User: The target is a prophage protein: MEKVNIKVATVSVLSGISEIKKVATDYPSTWNDFPTAIYRTVNTPHFVDGSGEELQTKWSITIELYSKSSLTTIVNNIIEQFGDIGFTGTQRDANTADLKRVIIELSAIVDNKTKYVYSK
The starting binder is a nanobody, numbered sequentially along its chain: QVQLQESGGGLVQPGGSLRLSCAASGSTYRFNEMGWYRQAPGKQRELVAAIVLNGRTDYADSVKGRFTISRDNAKNTVYLQMNSLKPEDTAVYYCTAFLLLTLLEYWGQGTQVTVSS

Predicted complex (target, then binder):
């Protein structure tokens, strides 16, 4: 059974927000594009059946947003879209000396057969 | 029932070009992402290119500058223009479509691309 691909979901949300200039998994060597979103996903088995099939997967998503201006609208949009598919978590301001930064951390348990998403 | 149908694969000489097409039928939904994966014999399936609804694209490093993905939202169709083909591009190419709201990912049956002199 194929796992639900939350990495594709994350890219789909972030790349679909036109206000975000750049979406990447790696920090850029030069910071030319703002706003920039840097994301990472982690998955671990949550429930594996007796035949070794991973029926449920825990996904964690970390999104770092960088900008010279306010990120509030972008953050609210991200949280709303992930909330619509059942992911919940926290956001925090984590400004650097030169840039505004918001860190968003989201998680859920995803059923790979039914596609249901559970916040635990 | 959503179905994805690929076309345009075949045999081509190194340096040649192919254009793959994939039409989605059976859905009134706009897919958040459409794309192409490939699998060569003995290798794992890998992303080749993806395109989201607003036109943003992503490419594997191995194909950047040679391949171009595009989509026609009115036809629910995604294309892959493959130029400067190399023997390393030989694989089965799979069309994909992803619907964010339901987390459903759809796959075509695949089309063979063979680059051989």
């Amino acid at each position: 059974m194929e796992k639900v691909n939350i990495k594709v979901a994350t890219v789909s949300v972030l790349s679909g927000i036109s206000e975000i200039k750049k979406v990447a998994t790696d920090y850029p060597s030069t910071w030319n594009d703002f706003p920039t979103a840097i994301y990472r996903t982690v998955n671990t088995p949550h429930f594996v059946d007796g035949s070794g099939e991973e029926l449920q997967t825990k996904w964690s998503i970390t999104i770092e947003l960088y900008s010279k201006s306010s990120l509030t609208t972008i953050v609210n949009n991200i949280i709303e879209q992930f909330g619509d598919i059942g992911f919940t978590g926290t956001q925090r301001d984590a400004n650097t000396a030169d840039l505004k930064r918001v860190i968003i951390e989201l998680s859920a348990i995803v059923d790979n057969k039914t596609k249901y998403v559970y916040s635990k | 029932q959503v179905q994805l149908q690929e076309s345009g694969g075949g045999l081509v000489q190194p340096g040649g070009s192919l254009r793959l097409s994939c039409a989605a039928s059976g859905s009134t939904y706009r897919f958040n992402e459409m794309g192409w994966y490939r699998q060569a014999p003995g290798k794992q399936r890998e992303l080749v290119a993806a395109i989201v609804l607003n036109g943003r694209t992503d490419y594997a490093d191995s194909v950047k500058g040679r391949f171009t993905i595009s989509r026609d939202n009115a036809k629910n169709t995604v294309y892959l223009q493959m130029n400067s083909l190399k023997p390393e591009d030989t694989a089965v190419y799979y069309c994909t479509a992803f619907l964010l709201l339901t987390l459903l990912e759809y796959w075509g049956q695949g089309t063979q691309v063979t680059v051989s002199s």
How does it sit?

Advisor: All structures and outcomes here are computed predictions, not laboratory measurements. In CDR1, E33 hydrogen-bonds to target S12. In CDR2, V52, N54 and R56 gather around target S15. CDR3 supplies hydrophobic contacts: F98 against the target's helical V8 and A9, L100 against A9, V13 and I85, L103 against V4 and I6, and L104 against K115 on a strand. Each variant is compared with the template, the best design so far.

User: Do L100M, T102Y and L103E make it stickier?

Advisor: No, far less sticky in prediction, with no reliable pose. T102 only grazes target K115, but both leucines cover hydrophobic surface. Burying glutamate beside target V4 and I6 may be costly, though no change is isolated.

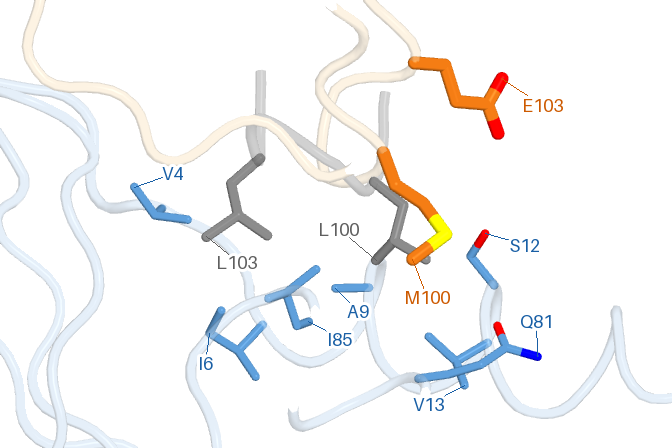
L100M and L103E near target V4, I6, A9 and V13, with old side chains gray, new ones orange and target residues blue. Here and below, any dashes link polar atoms that lie close in one sampled model; the text counts only contacts that most of the models share.

User: Briefly: L101Q and binding?

Advisor: It sharply impairs predicted binding. L101 only brushes target I85, so the contacts don't explain why the pose becomes uncertain.

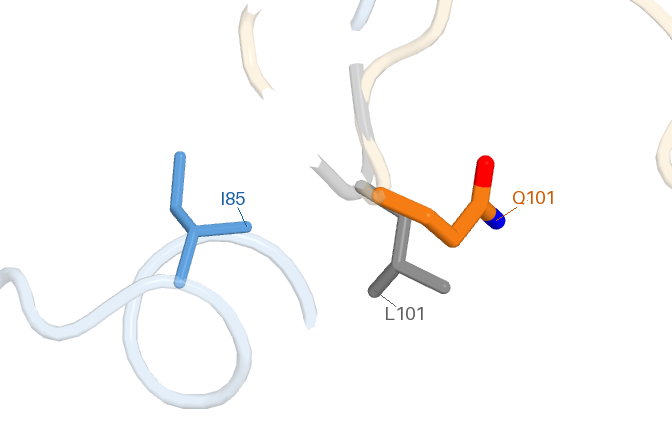
L101Q beside target I85.

User: Are R56I, L101V and L103Y expected to enhance or reduce affinity?

Advisor: They are expected to reduce it greatly, leaving no dependable pose. Isoleucine cannot reproduce R56's hydrogen bonds to the target backbone at S15 and I20, and tyrosine may crowd L103's site. Losing L101's faint contact could also matter.

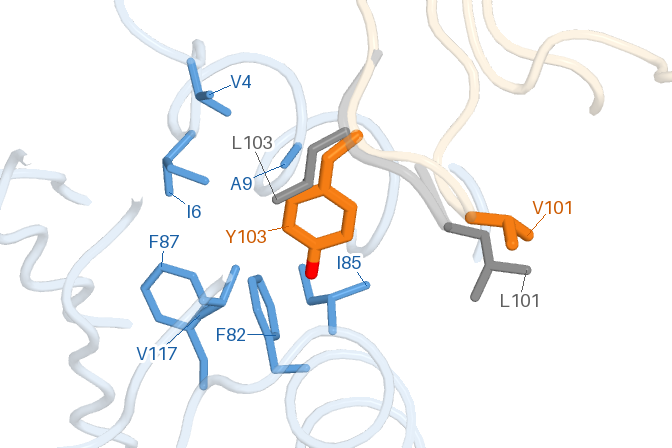
L103Y and L101V laid onto the template's pose near target V4, I6 and I85.

User: Would swapping in L104S improve our hit?

Advisor: Yes, a predicted improvement, and it becomes the template. Leucine rests against target K115, whereas serine hydrogen-bonds to it, which plausibly suits lysine's polar tip.

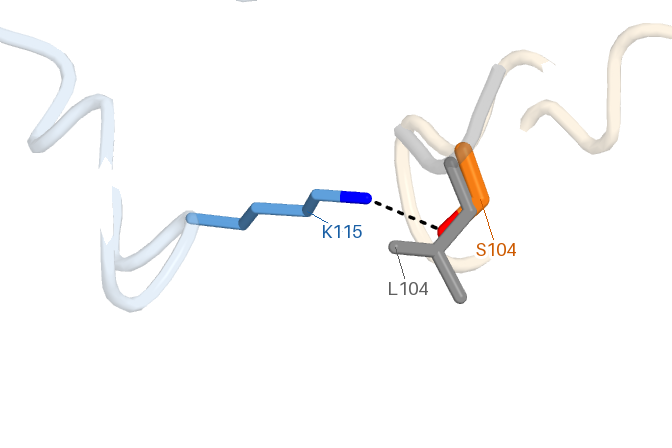
L104S beside target K115.

User: If built, would a variant with R56Q, L100I and L103F beat the template?

Advisor: Probably not; it is predicted to fall far short, without a settled pose. Glutamine shortens position 56's reach toward the target backbone, while both leucines' hydrophobic contacts are reshaped. Their effects can't be separated.

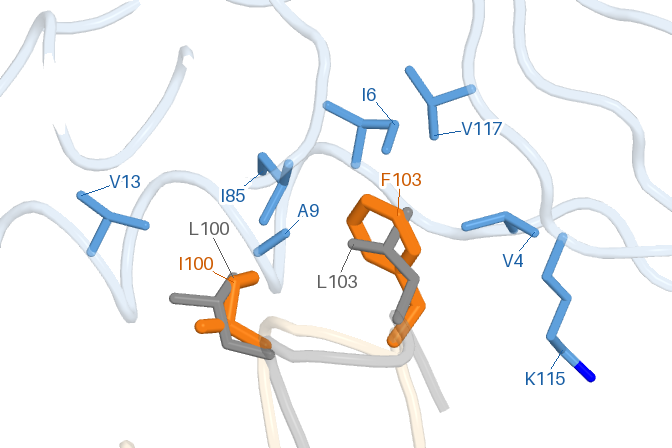
L103F and L100I near target V4, I6, V13 and I85.

User: Rate E33V with L103Y for affinity.

Advisor: Strongly negative, most likely, and the model cannot place the binder confidently. In this template E33 only skims target V8, V11 and S12, so I suspect the bulky tyrosine against V4 and I6.

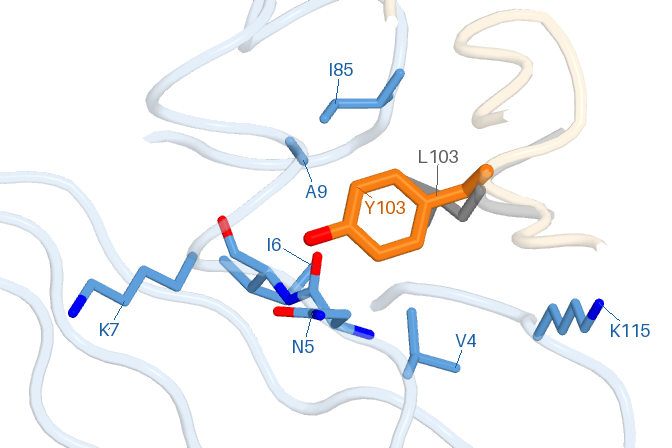
L103Y laid onto the template's pose near target V4 and I6.

User: Does E33T make it stickier?

Advisor: No, about equally sticky as modelled. Threonine turns glutamate's glancing contact into a hydrogen bond with target S12, but that apparently adds little. The template stays.

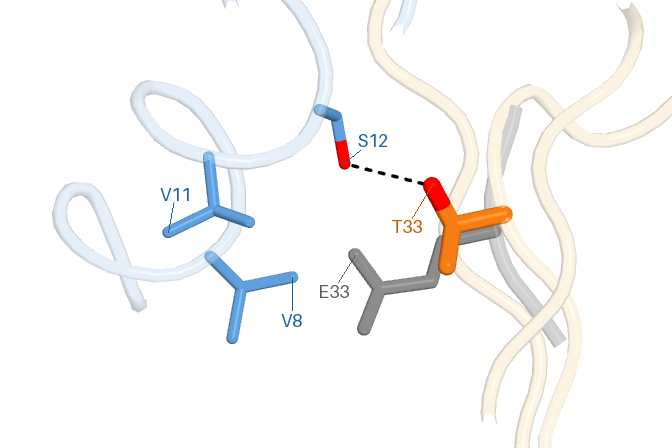
E33T near target V8, V11 and S12.

User: Briefly: N54T, F98Y and L103T, and binding?

Advisor: They badly impair predicted binding, and no convincing pose emerges. N54's amide bonds to the target backbone at S15 and G16, which threonine may not reach. The other changes bring hydroxyls to hydrophobic contacts with target V8, A9, V4 and I6.

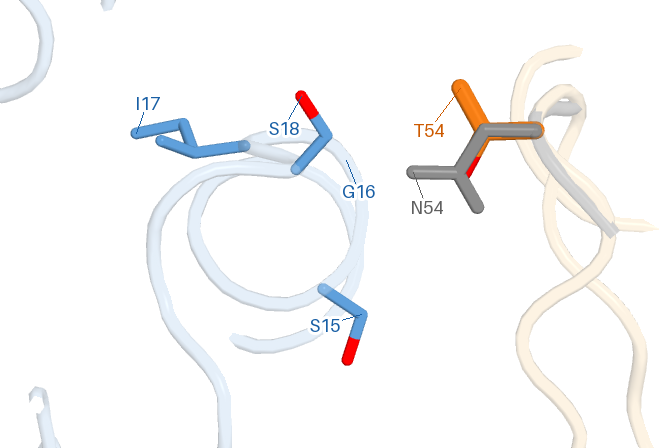
N54T laid onto the template's pose near target S15 and G16.

User: Should N54I, R56L and F98Y enhance or reduce affinity?

Advisor: A large reduction is expected, with the pose unresolved. Neither new CDR2 side chain can hydrogen-bond to the target backbone at S15, G16 or I20. That is a plausible cause, though F98Y, facing target V8 and A9, may contribute.

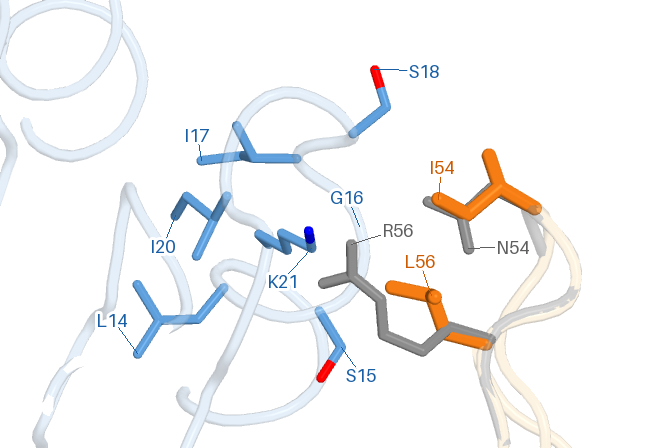
R56L and N54I laid onto the template's pose near target S15, G16 and I20.

User: Would adopting E33T, L101Q and S104L improve our hit?

Advisor: Yes, the prediction improves, and all three carry forward. T33 bonds to target S12, position 101 has no lasting contact before or after, and L104 trades the hydrogen bond to target K115 for packing. Earlier, E33T was neutral, L101Q harmful and serine preferred at 104. The contacts don't explain this reversal; the effects seem to depend on context.

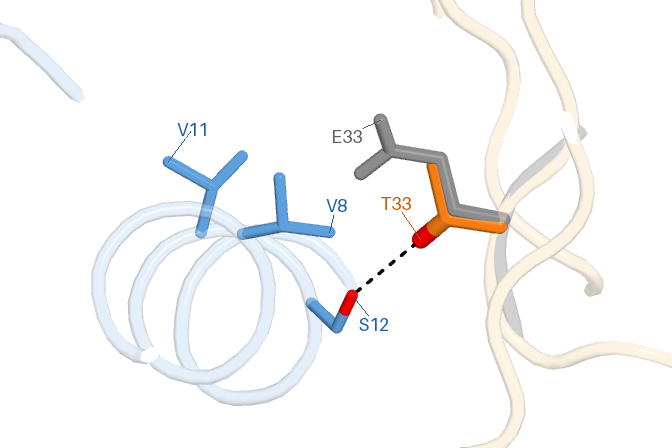
E33T near target V8, V11 and S12.

User: Would a variant with T33L, L100I and L103V outdo the template?

Advisor: Most likely, yes, and it takes over as template. L33 gives up the bond to target S12, and I100 keeps I85 but leaves A9 and V13. V103 trades target I6 for I85 and V117, retains V4, and forms a backbone-to-backbone hydrogen bond with N5. F98 also gains target S12, and L104 gains E2 and K3. Closer engagement of the target's N-terminus may explain the gain, but no single change earns the credit.

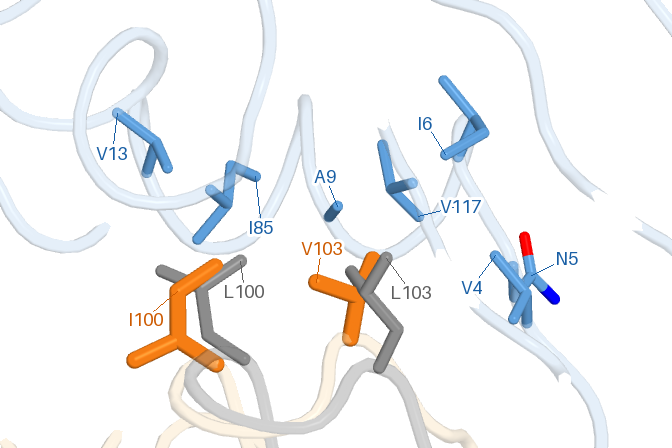
L103V and L100I near target V4, N5, I85 and V117.

User: Positive, negative or null for affinity: F98D, V103L and L104I?

Advisor: Very negative, most likely, with no trustworthy pose. Aspartate replaces a ring lying on target V8, A9 and S12 with a small charged group, probably a poor match. The other changes may disturb contacts along target E2 to N5.

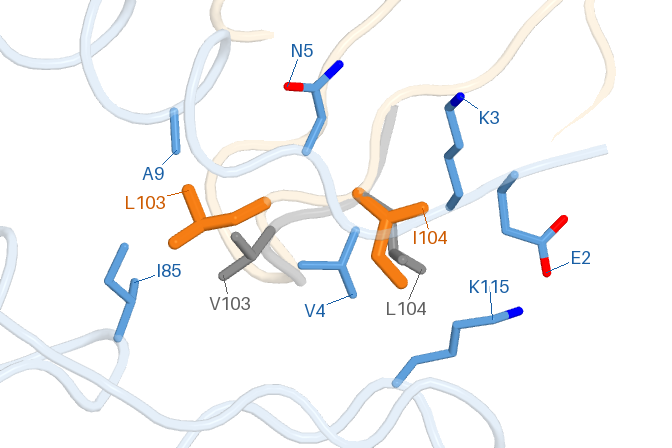
V103L and L104I laid onto the template's pose near target K3, V4, N5 and K115.

User: Do V103L and L104D make it stickier?

Advisor: Yes, stickier by prediction, giving a new template. D104 leaves target E2, K3 and V4 but forms a salt bridge with K115. L103 returns to target V4 and I6, dropping I85, V117 and the N5 backbone bond. I100 shifts from target I85 to S12 and V13, F98 loses S12, and E105 loses a backbone bond to K3. The charge pairing may outweigh these losses, though it isn't tested alone.

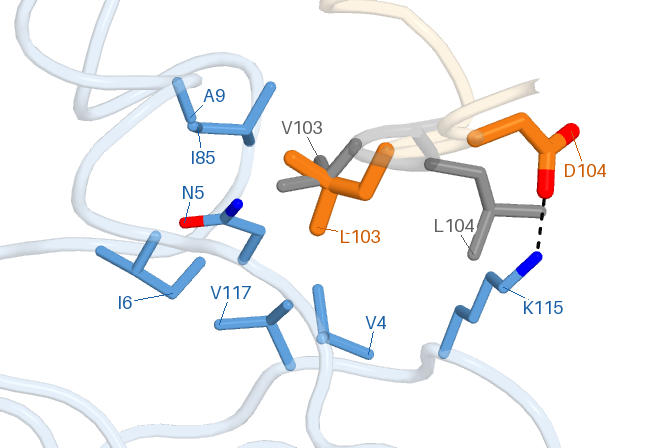
V103L and L104D near target V4, I6 and K115.

User: Briefly: L33G, I100F and L103I, and binding?

Advisor: Predicted binding suffers heavily, and the placement becomes unreliable. Glycine removes a lightly touching side chain and may loosen CDR1. Phenylalanine could crowd target S12 and V13, while isoleucine alters the fit against V4 and I6.

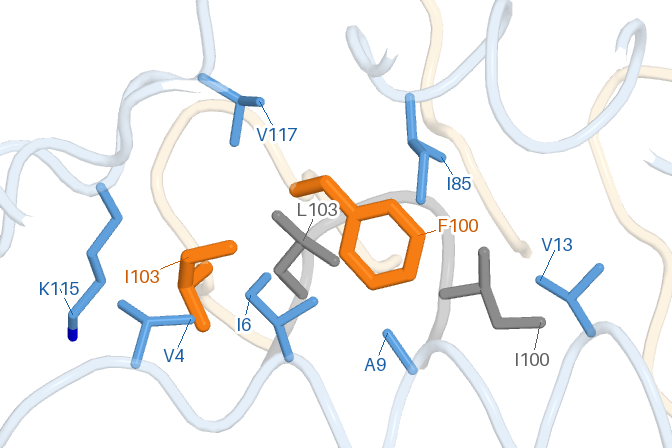
L103I and I100F near target V4, I6 and V13.

User: Are N54R and D104N expected to enhance or reduce affinity?

Advisor: They are expected to reduce it greatly. N54 bonds to target S18 and the backbone of S15 and G16, whereas arginine merely grazes G16. N104 hydrogen-bonds to target K115 but cannot form the salt bridge, and I100 slips from S12 and V13 to I85. Either polar loss could be responsible.

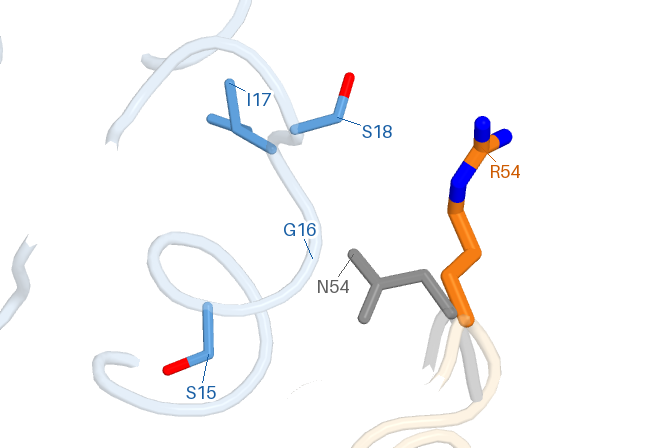
N54R near target S15, G16 and S18.

User: Would switching to E105V improve our hit?

Advisor: No, a large predicted setback. E105 lies against target N5 and hydrogen-bonds to it; valine touches V8 instead. N54 loses its bond to target S15, and I100 moves from S12 and V13 to A9. New contacts from R56 to target I17 and F98 to S12 don't compensate. This lone change suggests that glutamate helps position the whole interface.

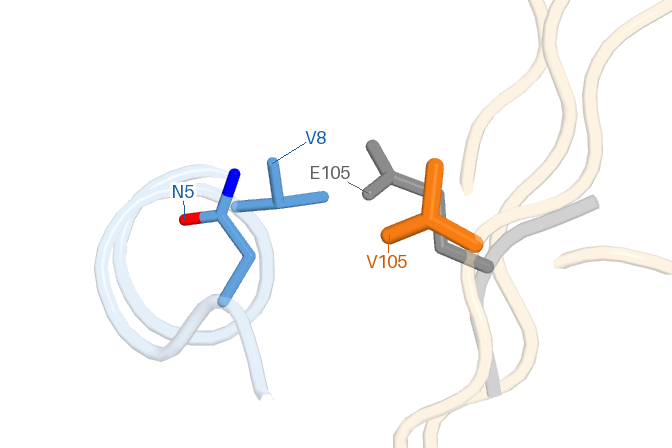
E105V near target N5 and V8.

User: If built, would a variant with V52T, F98H and D104I beat the template?

Advisor: Probably not; the model puts it far behind and finds no firm pose. More polar groups replace V52 against target S15 and F98 against V8 and A9, while isoleucine cannot pair with K115's charge. Any of these might matter.

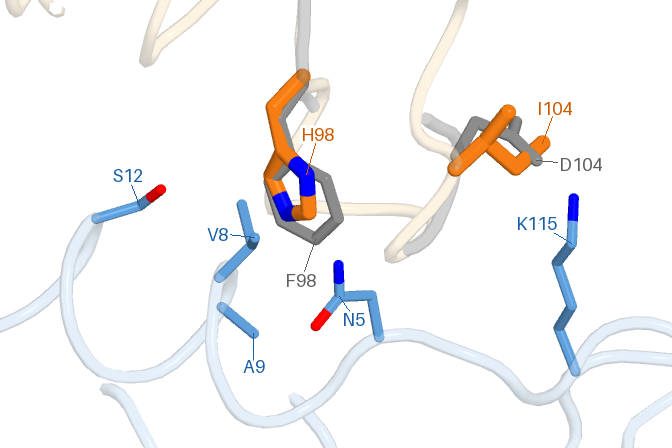
F98H and D104I laid onto the template's pose near target V8, A9 and K115.

User: Which design comes out best?

Advisor: The one carrying E33L, L100I, L101Q and L104D relative to the start: QVQLQESGGGLVQPGGSLRLSCAASGSTYRFNLMGWYRQAPGKQRELVAAIVLNGRTDYADSVKGRFTISRDNAKNTVYLQMNSLKPEDTAVYYCTAFLIQTLDEYWGQGTQVTVSS
It is predicted to bind far better than the starting design, with a confident interface.

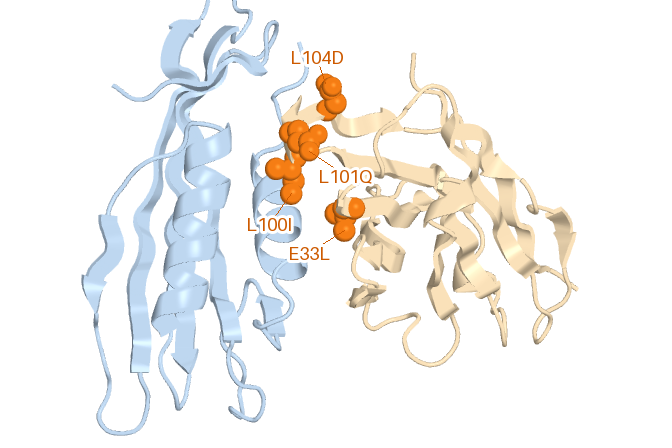
The final complex, with the target pale blue, the binder pale orange and side chains differing from the start as orange spheres.

User: What does this target want from a binder?

Advisor: The predictions favor a hydrophobic center flanked by polar contacts. In CDR3, that means F98 on target V8 and A9, leucine or isoleucine at 100 near V13, and leucine or valine at 103 against V4. Beside them, they favor aspartate at 104 for target K115, although serine and leucine also serve, and glutamate at 105 for N5. In CDR2, they favor keeping V52 against target S15, with N54 and R56 bonding to the nearby backbone. Position 33 accepts several side chains, and 101 depends on context.

The predictions disfavor valine at 105, aromatic or polar residues at 103, and replacing N54, R56 or F98. Only the first is tested alone, so the other cautions are less certain.